# Side-chain swaps in an antibody Fv designed against toxin HicA

The target was toxin HicA from Thermodesulfobacteriota.

Target sequence (residues cited without a prefix): MTTYDKRLERIKRNPKDVKFTDLVSILLHYGFVEVRSKGSHRIFKHPSWNGILTLQEIRGKAKPYQVRQAIKAIEEVKHENE

Starting Fv (heavy chain H: and light chain L:, each numbered sequentially): VH: QVQLVQSGAEVKKPGSSVKVSCKASGYTFTKGFIHWVRQAPGQGLEWIGYIRPRNDNTEYNQKFKDKATITADESTNTAYMELSSLRSEDTAVYYCARFVYNPAYWGQGTLVTVSS VL: DIQMTQSPSTLSASVGDRVTITCSASSSDWAVHWYQQKPGKAPKLLIYTNSFLASGVPARFSGSGSGTEFTLTISSLQPDDFATYYCHQRSHTSATFGQGTKVEVK

The two are predicted to dock like this:
């Protein structure tokens, strides 16, 4: 189990207090890419996944519901590639 | 552990065809994609196309659309690439690869030589 | 369609040199990955998703960049680093390599 696999499990247990930069690092590790976005919304895609993930940074944190959306997207990618 | 094992080297005449195999092991074959990449002698890497074995969805580099046909056989965990109407310019090493976030997996390569 | 332009095509260097290779991508929507290849062998992943170091790759390798401009850096070239390097970008419909950069002994 990689360091990022452990970090993923940690945010799954507690999505309420996740640093935005930690969430982005986890997404990038699993192959998501940040698309150049306008405004405060940061958008992520994955070459093996047809969805779009939209996140907002609020005072250095990610919103819990967006953390849960990111976790779901990561799990879908893992299921399709592992 | 993930492993991609390719068929052996081939020597072919111009105008003929060749089918290169890539047998996958160490993961669920229907997950992800199998890519094909060629490298002519002394040249760079050139992407040919991919197949998604789950549903046989393929995408091709436009350059190879009329040259290559990529297929997969789930019952043997094997992907194939067939090259038609071979010309001397098709002489190259052909790789299969599985691109995941980390690591990437490559077959050992298959040399196809096209000569009279 | 993704197009990638890599420079330089060839780079002569000595052990201990800092080496920098650049890659321009035609699309800003996708990440860049870096591969090392030695003669007769399949490519080996060095850097994934712009800046993440692949497992087992020495820390002297690093990647940077975003959007359309990306850089692979070798902080202090070692004898094992004489090889050809490729940038790579994947989309839903393509998986494009740069033309390659051969790093050779000065």
């Amino acid at each position: 189990m990689t360091t990022y696999d452990k970090r993923l499990e940690r945010i799954k247990r507690n999505p309420k207090d996740v640093k935005f930069t930690d969430l982005v690092s986890i997404l990038l590790h699993y192959g998501f890419v940040e698309v150049r976005s306008k405004g405060s919304h940061r958008i992520f895609k994955h070459p093996s996944w047809n969805g779009i993930l939209t996140l907002q940074e609020i005072r250095g944190k990610a919103k819990p519901y967006q953390v849960r959306q990111a976790i779901k997207a990561i799990e879908e990618v893992k299921h399709e590639n592992e | 552990q993930v492993q991609l094992v390719q068929s052996g080297a081939e020597v072919k005449k111009p105008g003929s065809s060749v089918k290169v195999s890539c047998k996958a092991s160490g993961y669920t074959f229907t997950k992800g994609f199998i890519h094909w990449v060629r490298q002519a002698p002394g040249q760079g890497l050139e992407w040919i196309g991919y197949i998604r074995p789950r549903n046989d969805n393929t995408e091709y580099n436009q350059k190879f659309k009329d040259k290559a046909t990529i297929t997969a056989d789930e019952s043997t965990n094997t992907a194939y690439m067939e090259l038609s109407s071979l010309r001397s310019e098709d002489t190259a090493v052909y790789y299969c690869a599985r691109f995941v976030y980390n690591p990437a997996y490559w077959g050992q390569g298959t040399l196809v030589t096209v000569s009279s | 369609d993704i197009q990638m332009t890599q420079s330089p095509s060839t780079l002569s260097a000595s052990v201990g040199d800092r080496v920098t290779i650049t890659c321009s991508a035609s699309s800003s929507d996708w990440a860049v990955h870096w591969y090392q290849q030695k003669p007769g062998k399949a490519p080996k992943l060095l850097i994934y998703t712009n800046s993440f170091l692949a497992s087992g790759v020495p820390a002297r390798f690093s990647g940077s960049g975003s959007g359309t401009e990306f850089t692979l850096t070798i902080s202090s070239l070692q004898p094992d680093d004489f090889a050809t390097y490729y940038c790579h970008q994947r989309s839903h419909t393509s998986a494009t390599f740069g033309q390659g950069t051969k790093v050779e002994v000065k």

All structures and effects described here were computed rather than measured, and real binding may differ.

## The target's C-terminal end and H46–W49 loop

The first step was H:R98K in CDR-H3, where the arginine hydrogen-bonded to the backbone of target N81. The swap was predicted to be tolerated, with no gain, and was not kept. The lysine only grazed N81, and H:Y101 lost contact with H29. New contacts from H:K31 to H79 and from L:R90 to P47 may have compensated.

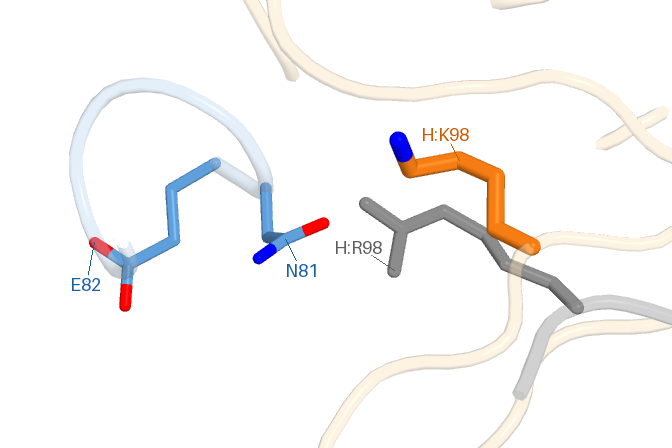
H:R98K beside N81 and E82, with the old side chain in gray, the new one in orange and target residues in blue. The close-ups each come from a single predicted structure, whose polar contacts are dashed; the text counts only contacts that most of the models share.

The second step paired L:R90L with L:H92Y in CDR-L3. L:R90 scarcely reached P47, whereas L:H92 lay against it and hydrogen-bonded to the backbone of H46 and W49. The pair ranked far lower than the starting design and was dropped. No reliable binding mode emerged. Tyrosine may have been unable to reproduce the backbone bonds, although the two swaps were not separated.

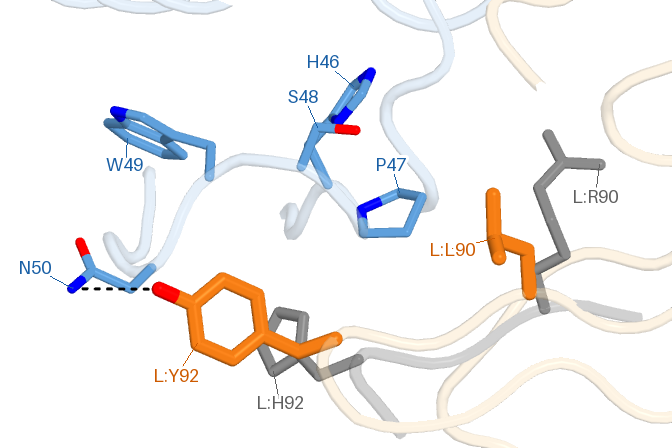
L:H92Y and L:R90L with the target stretch from H46 to N50.

H:G32E replaced a CDR-H1 glycine that made a backbone-to-backbone hydrogen bond with E80. The predicted loss was large, and the glycine stayed. The variant could not be placed with confidence. So close an approach probably leaves little room for a side chain, particularly one sharing the charge of E80.

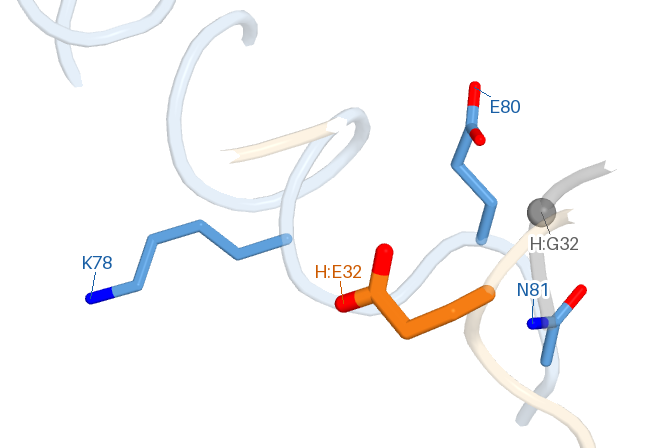
H:G32E near K78, E80 and N81.

## The surface around L28, H29 and V33

In CDR-L2, L:T49 rested on L28 and hydrogen-bonded to its backbone. The swap L:T49V was predicted to bind much worse and was discarded. Its position on the target was uncertain. Valine resembles threonine in shape but lacks the hydroxyl, which suggests that the hydrogen bond mattered.

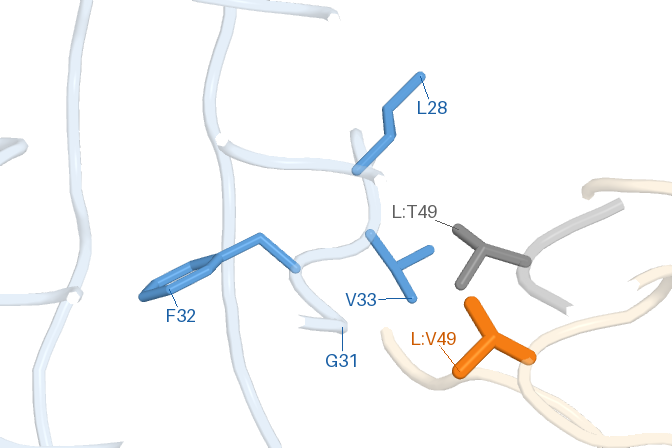
L:T49V with L28, G31, F32 and V33.

The next step, H:Y101H, altered a CDR-H3 tyrosine that packed against H29 and Y30 and hydrogen-bonded to E82. Predicted affinity decreased sharply, so the tyrosine was retained. No dependable complex was obtained. The shorter histidine may have been unable both to cover the helical surface and to reach E82.

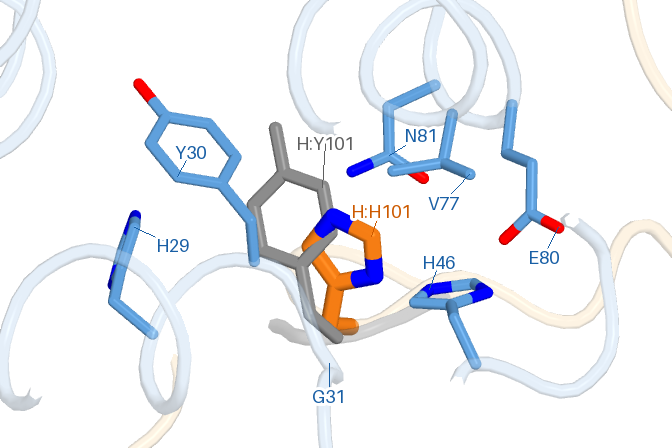
H:Y101H among target residues including H29, Y30, V77 and E80.

L:N50Y changed a CDR-L2 asparagine that had no consistent contact with the target. It was predicted to be advantageous, and the variant became the best design so far. The tyrosine packed against V33, while L:R90 gained contact with P47 and a hydrogen bond to S48. The aromatic ring probably helped by covering a hydrophobic side chain that asparagine had left unused.

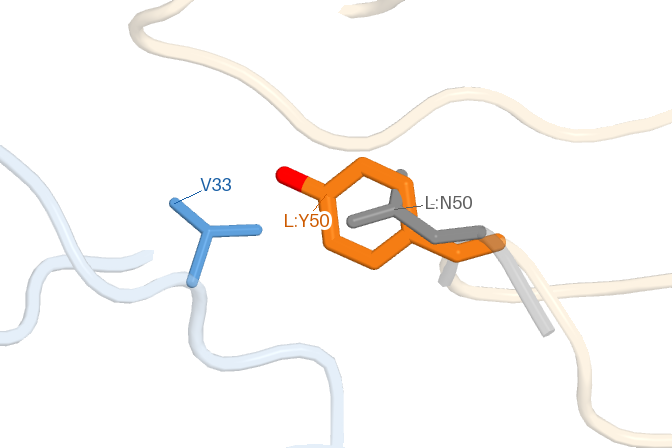
L:N50Y next to V33.

On this background, L:T49N revisited the threonine that touched L28 and bonded to its backbone. It ranked lower and was not adopted. Asparagine bonded to the backbone of both L28 and H29, but it no longer packed on L28, and L:Y50 lost V33. Together with the valine result, this suggested that the site needs both the polar group and the compact shape of threonine.

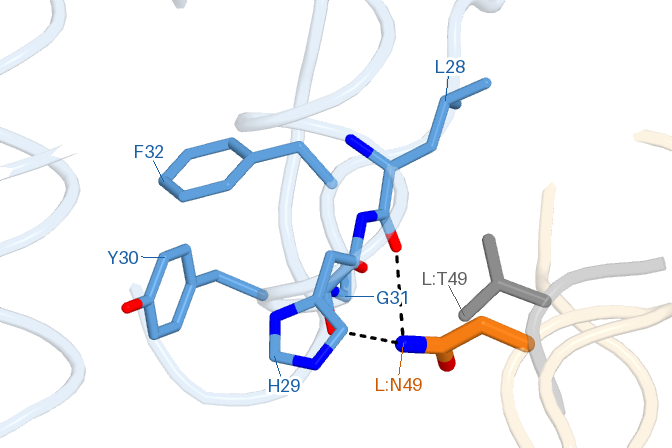
L:T49N alongside the target stretch from L28 to F32.

H:R54L and L:F52L were then made together. The CDR-H2 arginine formed a salt bridge with E80, and the CDR-L2 phenylalanine lay across Y4, L28 and H29. The result was a predicted loss, and neither was kept. H:L54 made no lasting contact, L:L52 retained L28 and H29 but not Y4, and the bond from L:R90 to S48 disappeared. The lost charge pair, the reduced hydrophobic coverage or both could have been responsible.

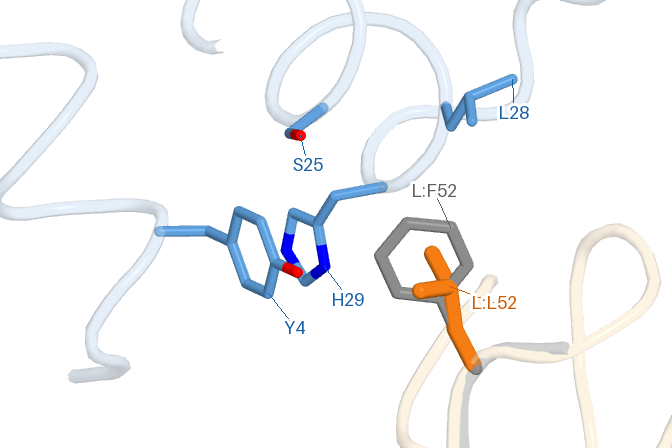
L:F52L with Y4, S25, L28 and H29.

L:A31G removed the methyl group of a CDR-L1 alanine that only brushed V33. Predicted affinity increased, making this the best design so far. Glycine was equally marginal to V33, but L:Y50 now also packed against L28. The benefit was probably indirect, with extra room or flexibility letting the tyrosine settle onto the target.

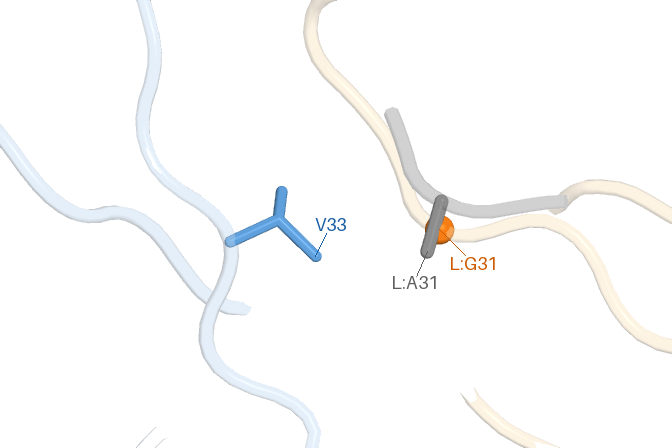
L:A31G near V33.

## The P47–G51 loop and the Y4 patch

H:F33Y added a hydroxyl to the CDR-H1 ring that rested on S48. The variant ranked about level with the best design so far and was not carried forward. Tyrosine kept the same contact and formed no new hydrogen bond, so the hydroxyl appeared to add little.

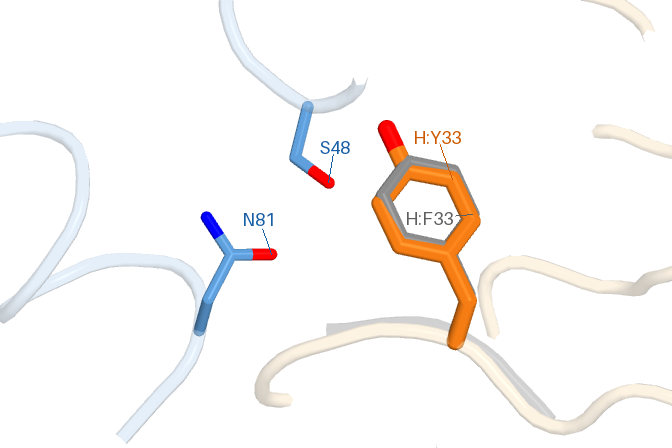
H:F33Y with S48 and N81.

L:F52W enlarged the ring that spanned Y4, L28 and H29. It was predicted to be severely damaging and was set aside. No trustworthy arrangement of the complex was found, possibly because the indole was too bulky for this patch.

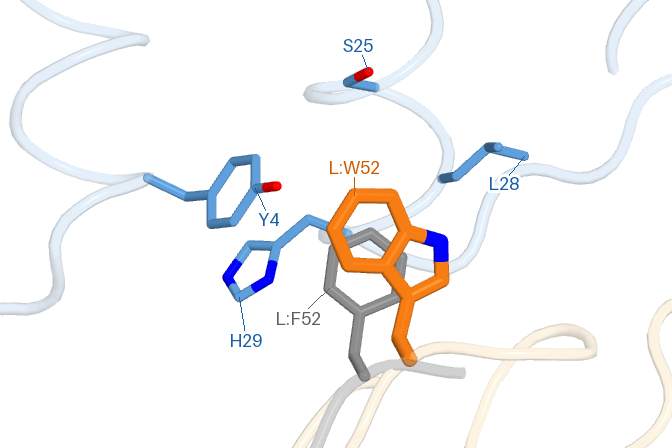
L:F52W facing Y4, S25, L28 and H29.

The following step combined H:F33A, at the ring on S48, with L:S91D, at a CDR-L3 serine in slight contact with P47. The pair was predicted to bind far worse and was rejected. Alanine lost S48, and aspartate remained peripheral to P47. L:H92 exchanged its bonds to the H46 and W49 backbone for one to the P47 backbone. Either swap could have loosened the hold on this loop.

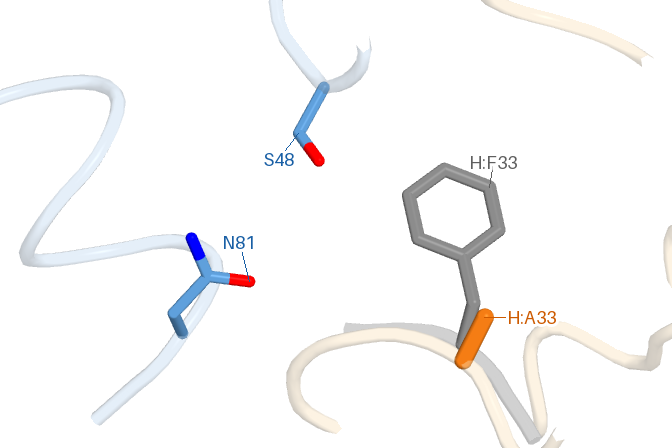
H:F33A with S48 and N81.

L:R90I replaced the CDR-L3 arginine, which by now packed against P47. The predicted effect was neutral, and the arginine was left in place. Isoleucine preserved the contact, suggesting that nonpolar packing mattered more here than charge. This also hinted, without proof, that L:H92Y had been the more harmful swap in the second step.

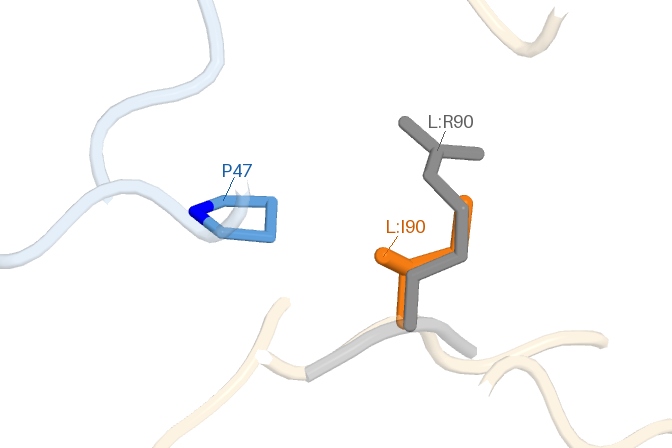
L:R90I against P47.

H:P103V and L:H92R were introduced together. The CDR-H3 proline had no stable target contact, while the histidine touched P47 and bonded to the backbone of H46 and W49. The pair ranked higher, and both swaps entered the best design so far. Arginine kept those interactions and added a bond to the G51 backbone and packing on N50. H:V103 stayed off the target, but H:K31 gained packing on N81, and H:Y101 on V77 and E82. A long side chain with several hydrogen-bond donors plausibly suits the loop's backbone carbonyls, though the valine may also have contributed by reshaping CDR-H3.

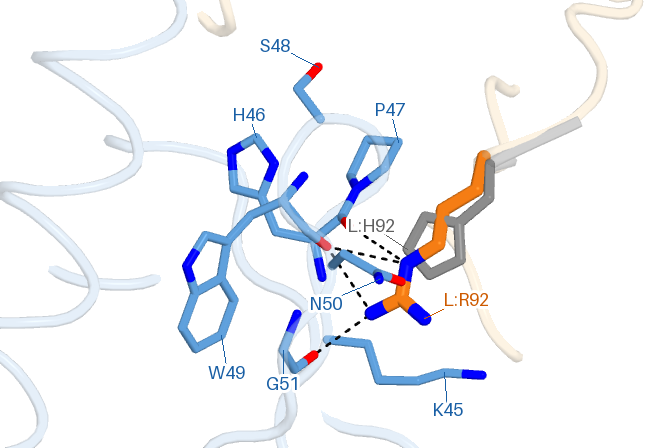
L:H92R along the target stretch from K45 to G51.

## The helices around H29 and H79

H:K31R exchanged a CDR-H1 lysine that lay along H79, E80, N81 and E82 and bonded to the H79 backbone. Predicted affinity was essentially unchanged, and the lysine remained. Arginine added hydrogen bonds to H79 and the E82 backbone but lost packing on E82. Either long, basic side chain seemed to suit this acidic end of the target.

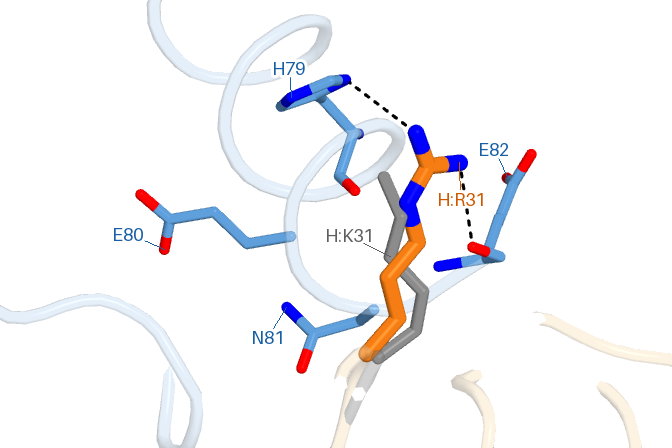
H:K31R with H79, E80, N81 and E82.

L:F52W was tried again on the updated background, where the phenylalanine still covered Y4, L28 and H29. It again brought a large predicted loss and was dropped. This time the complex could be modelled: tryptophan touched Y4 and L28 but not H29. H:N102 also lost H29, H:Y101 lost packing on E82, and L:W30 lost H46, although H:K31 gained a bond to the E82 backbone. The larger ring apparently disturbed the fit well beyond its own site.

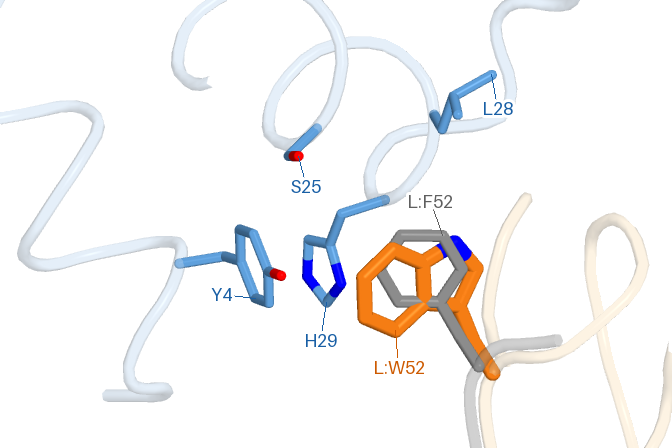
L:F52W on the updated background, with Y4, S25, L28 and H29.

H:Y101K replaced the tyrosine that now packed on Y30, V77 and E82 and hydrogen-bonded to E82. The variant ranked much lower and was not retained. Its binding mode was unresolved. Lysine could in principle pair with E82, but like histidine it probably could not replace the broad packing surface of tyrosine.

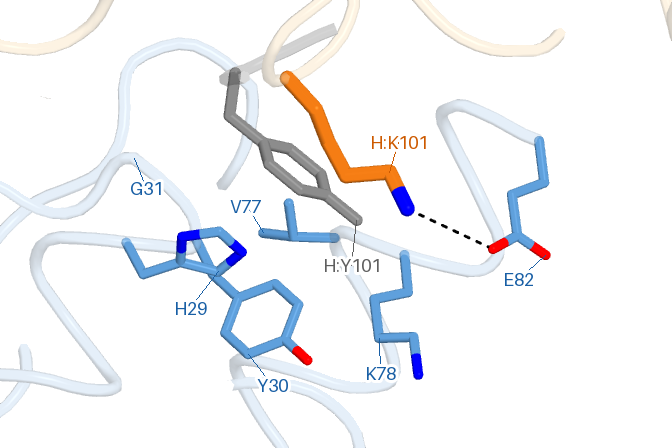
H:Y101K among target residues including Y30, V77, K78 and E82.

L:F52M was combined with the reversion L:R92H. The phenylalanine contacted Y4, L28 and H29, and the arginine bonded to the backbone of H46, W49 and G51 while packing on P47 and N50. The combination was predicted to bind worse, and neither swap was kept. Methionine lost L28, and histidine retained only the P47 contact. H:K31 also lost packing on H79, while H:Y101 gained N81. Both swapped sites had fewer contacts, so neither could be singled out as the cause.

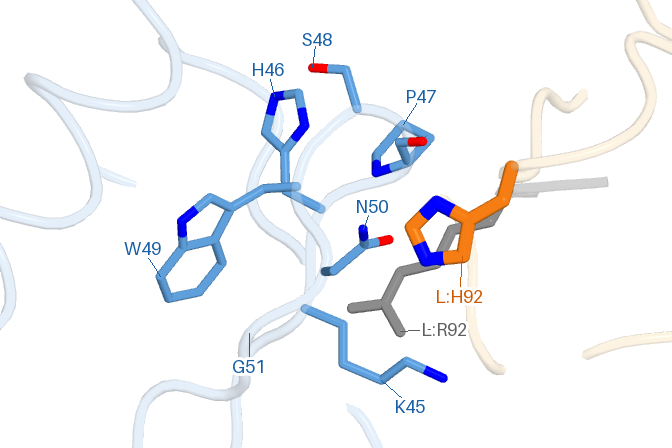
L:R92H along the target stretch from K45 to G51.

## The resulting design and the target's preferences

The best design overall carried L:N50Y, L:A31G, H:P103V and L:H92R. It ranked far higher than the starting Fv, and its interface was predicted with confidence.

Final Fv: VH: QVQLVQSGAEVKKPGSSVKVSCKASGYTFTKGFIHWVRQAPGQGLEWIGYIRPRNDNTEYNQKFKDKATITADESTNTAYMELSSLRSEDTAVYYCARFVYNVAYWGQGTLVTVSS VL: DIQMTQSPSTLSASVGDRVTITCSASSSDWGVHWYQQKPGKAPKLLIYTYSFLASGVPARFSGSGSGTEFTLTISSLQPDDFATYYCHQRSRTSATFGQGTKVEVK

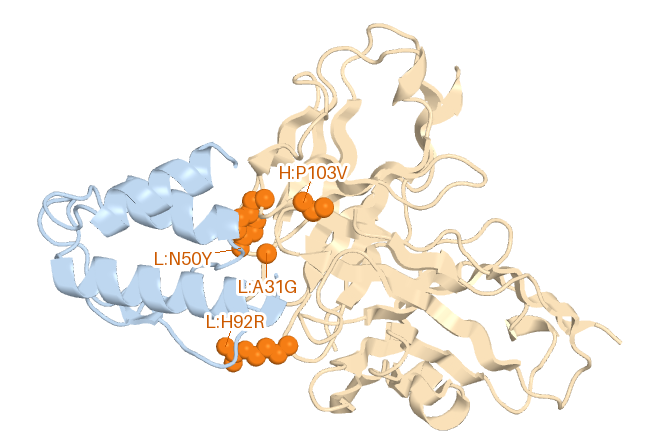
The whole final complex, with the target in pale blue, the binder in pale orange and side chains that differ from the start as orange spheres.

On the surface formed by Y4, L28, H29 and V33, the predictions favored closely fitted side chains: phenylalanine at L:52, threonine at L:49 for both packing and a backbone bond, and tyrosine at L:50 with glycine nearby at L:31. Tryptophan at L:52 and valine or asparagine at L:49 were disfavored, as were combinations that removed the L:52 ring.

Along the H46–G51 loop, the predictions favored a long hydrogen-bond donor, arginine, at L:92, although its gain was seen only together with H:V103. Phenylalanine or tyrosine at H:33 served equally against S48, as did arginine or isoleucine at L:90 against P47. Combinations that disrupted the backbone bonds of L:92 fared poorly.

At the acidic C-terminal end, the predictions favored tyrosine over histidine or lysine at H:101, glycine over glutamate at H:32, and either lysine or arginine at H:31 and H:98. The best design also kept the salt bridges from H:R52 and H:R54 to E80 and from L:D29 to K45, and the packing of L:W30 on K45–P47 and L:Y48 on H29, none of which was tested alone. Extra hydrogen bonds brought no predicted benefit where they came at the cost of packing.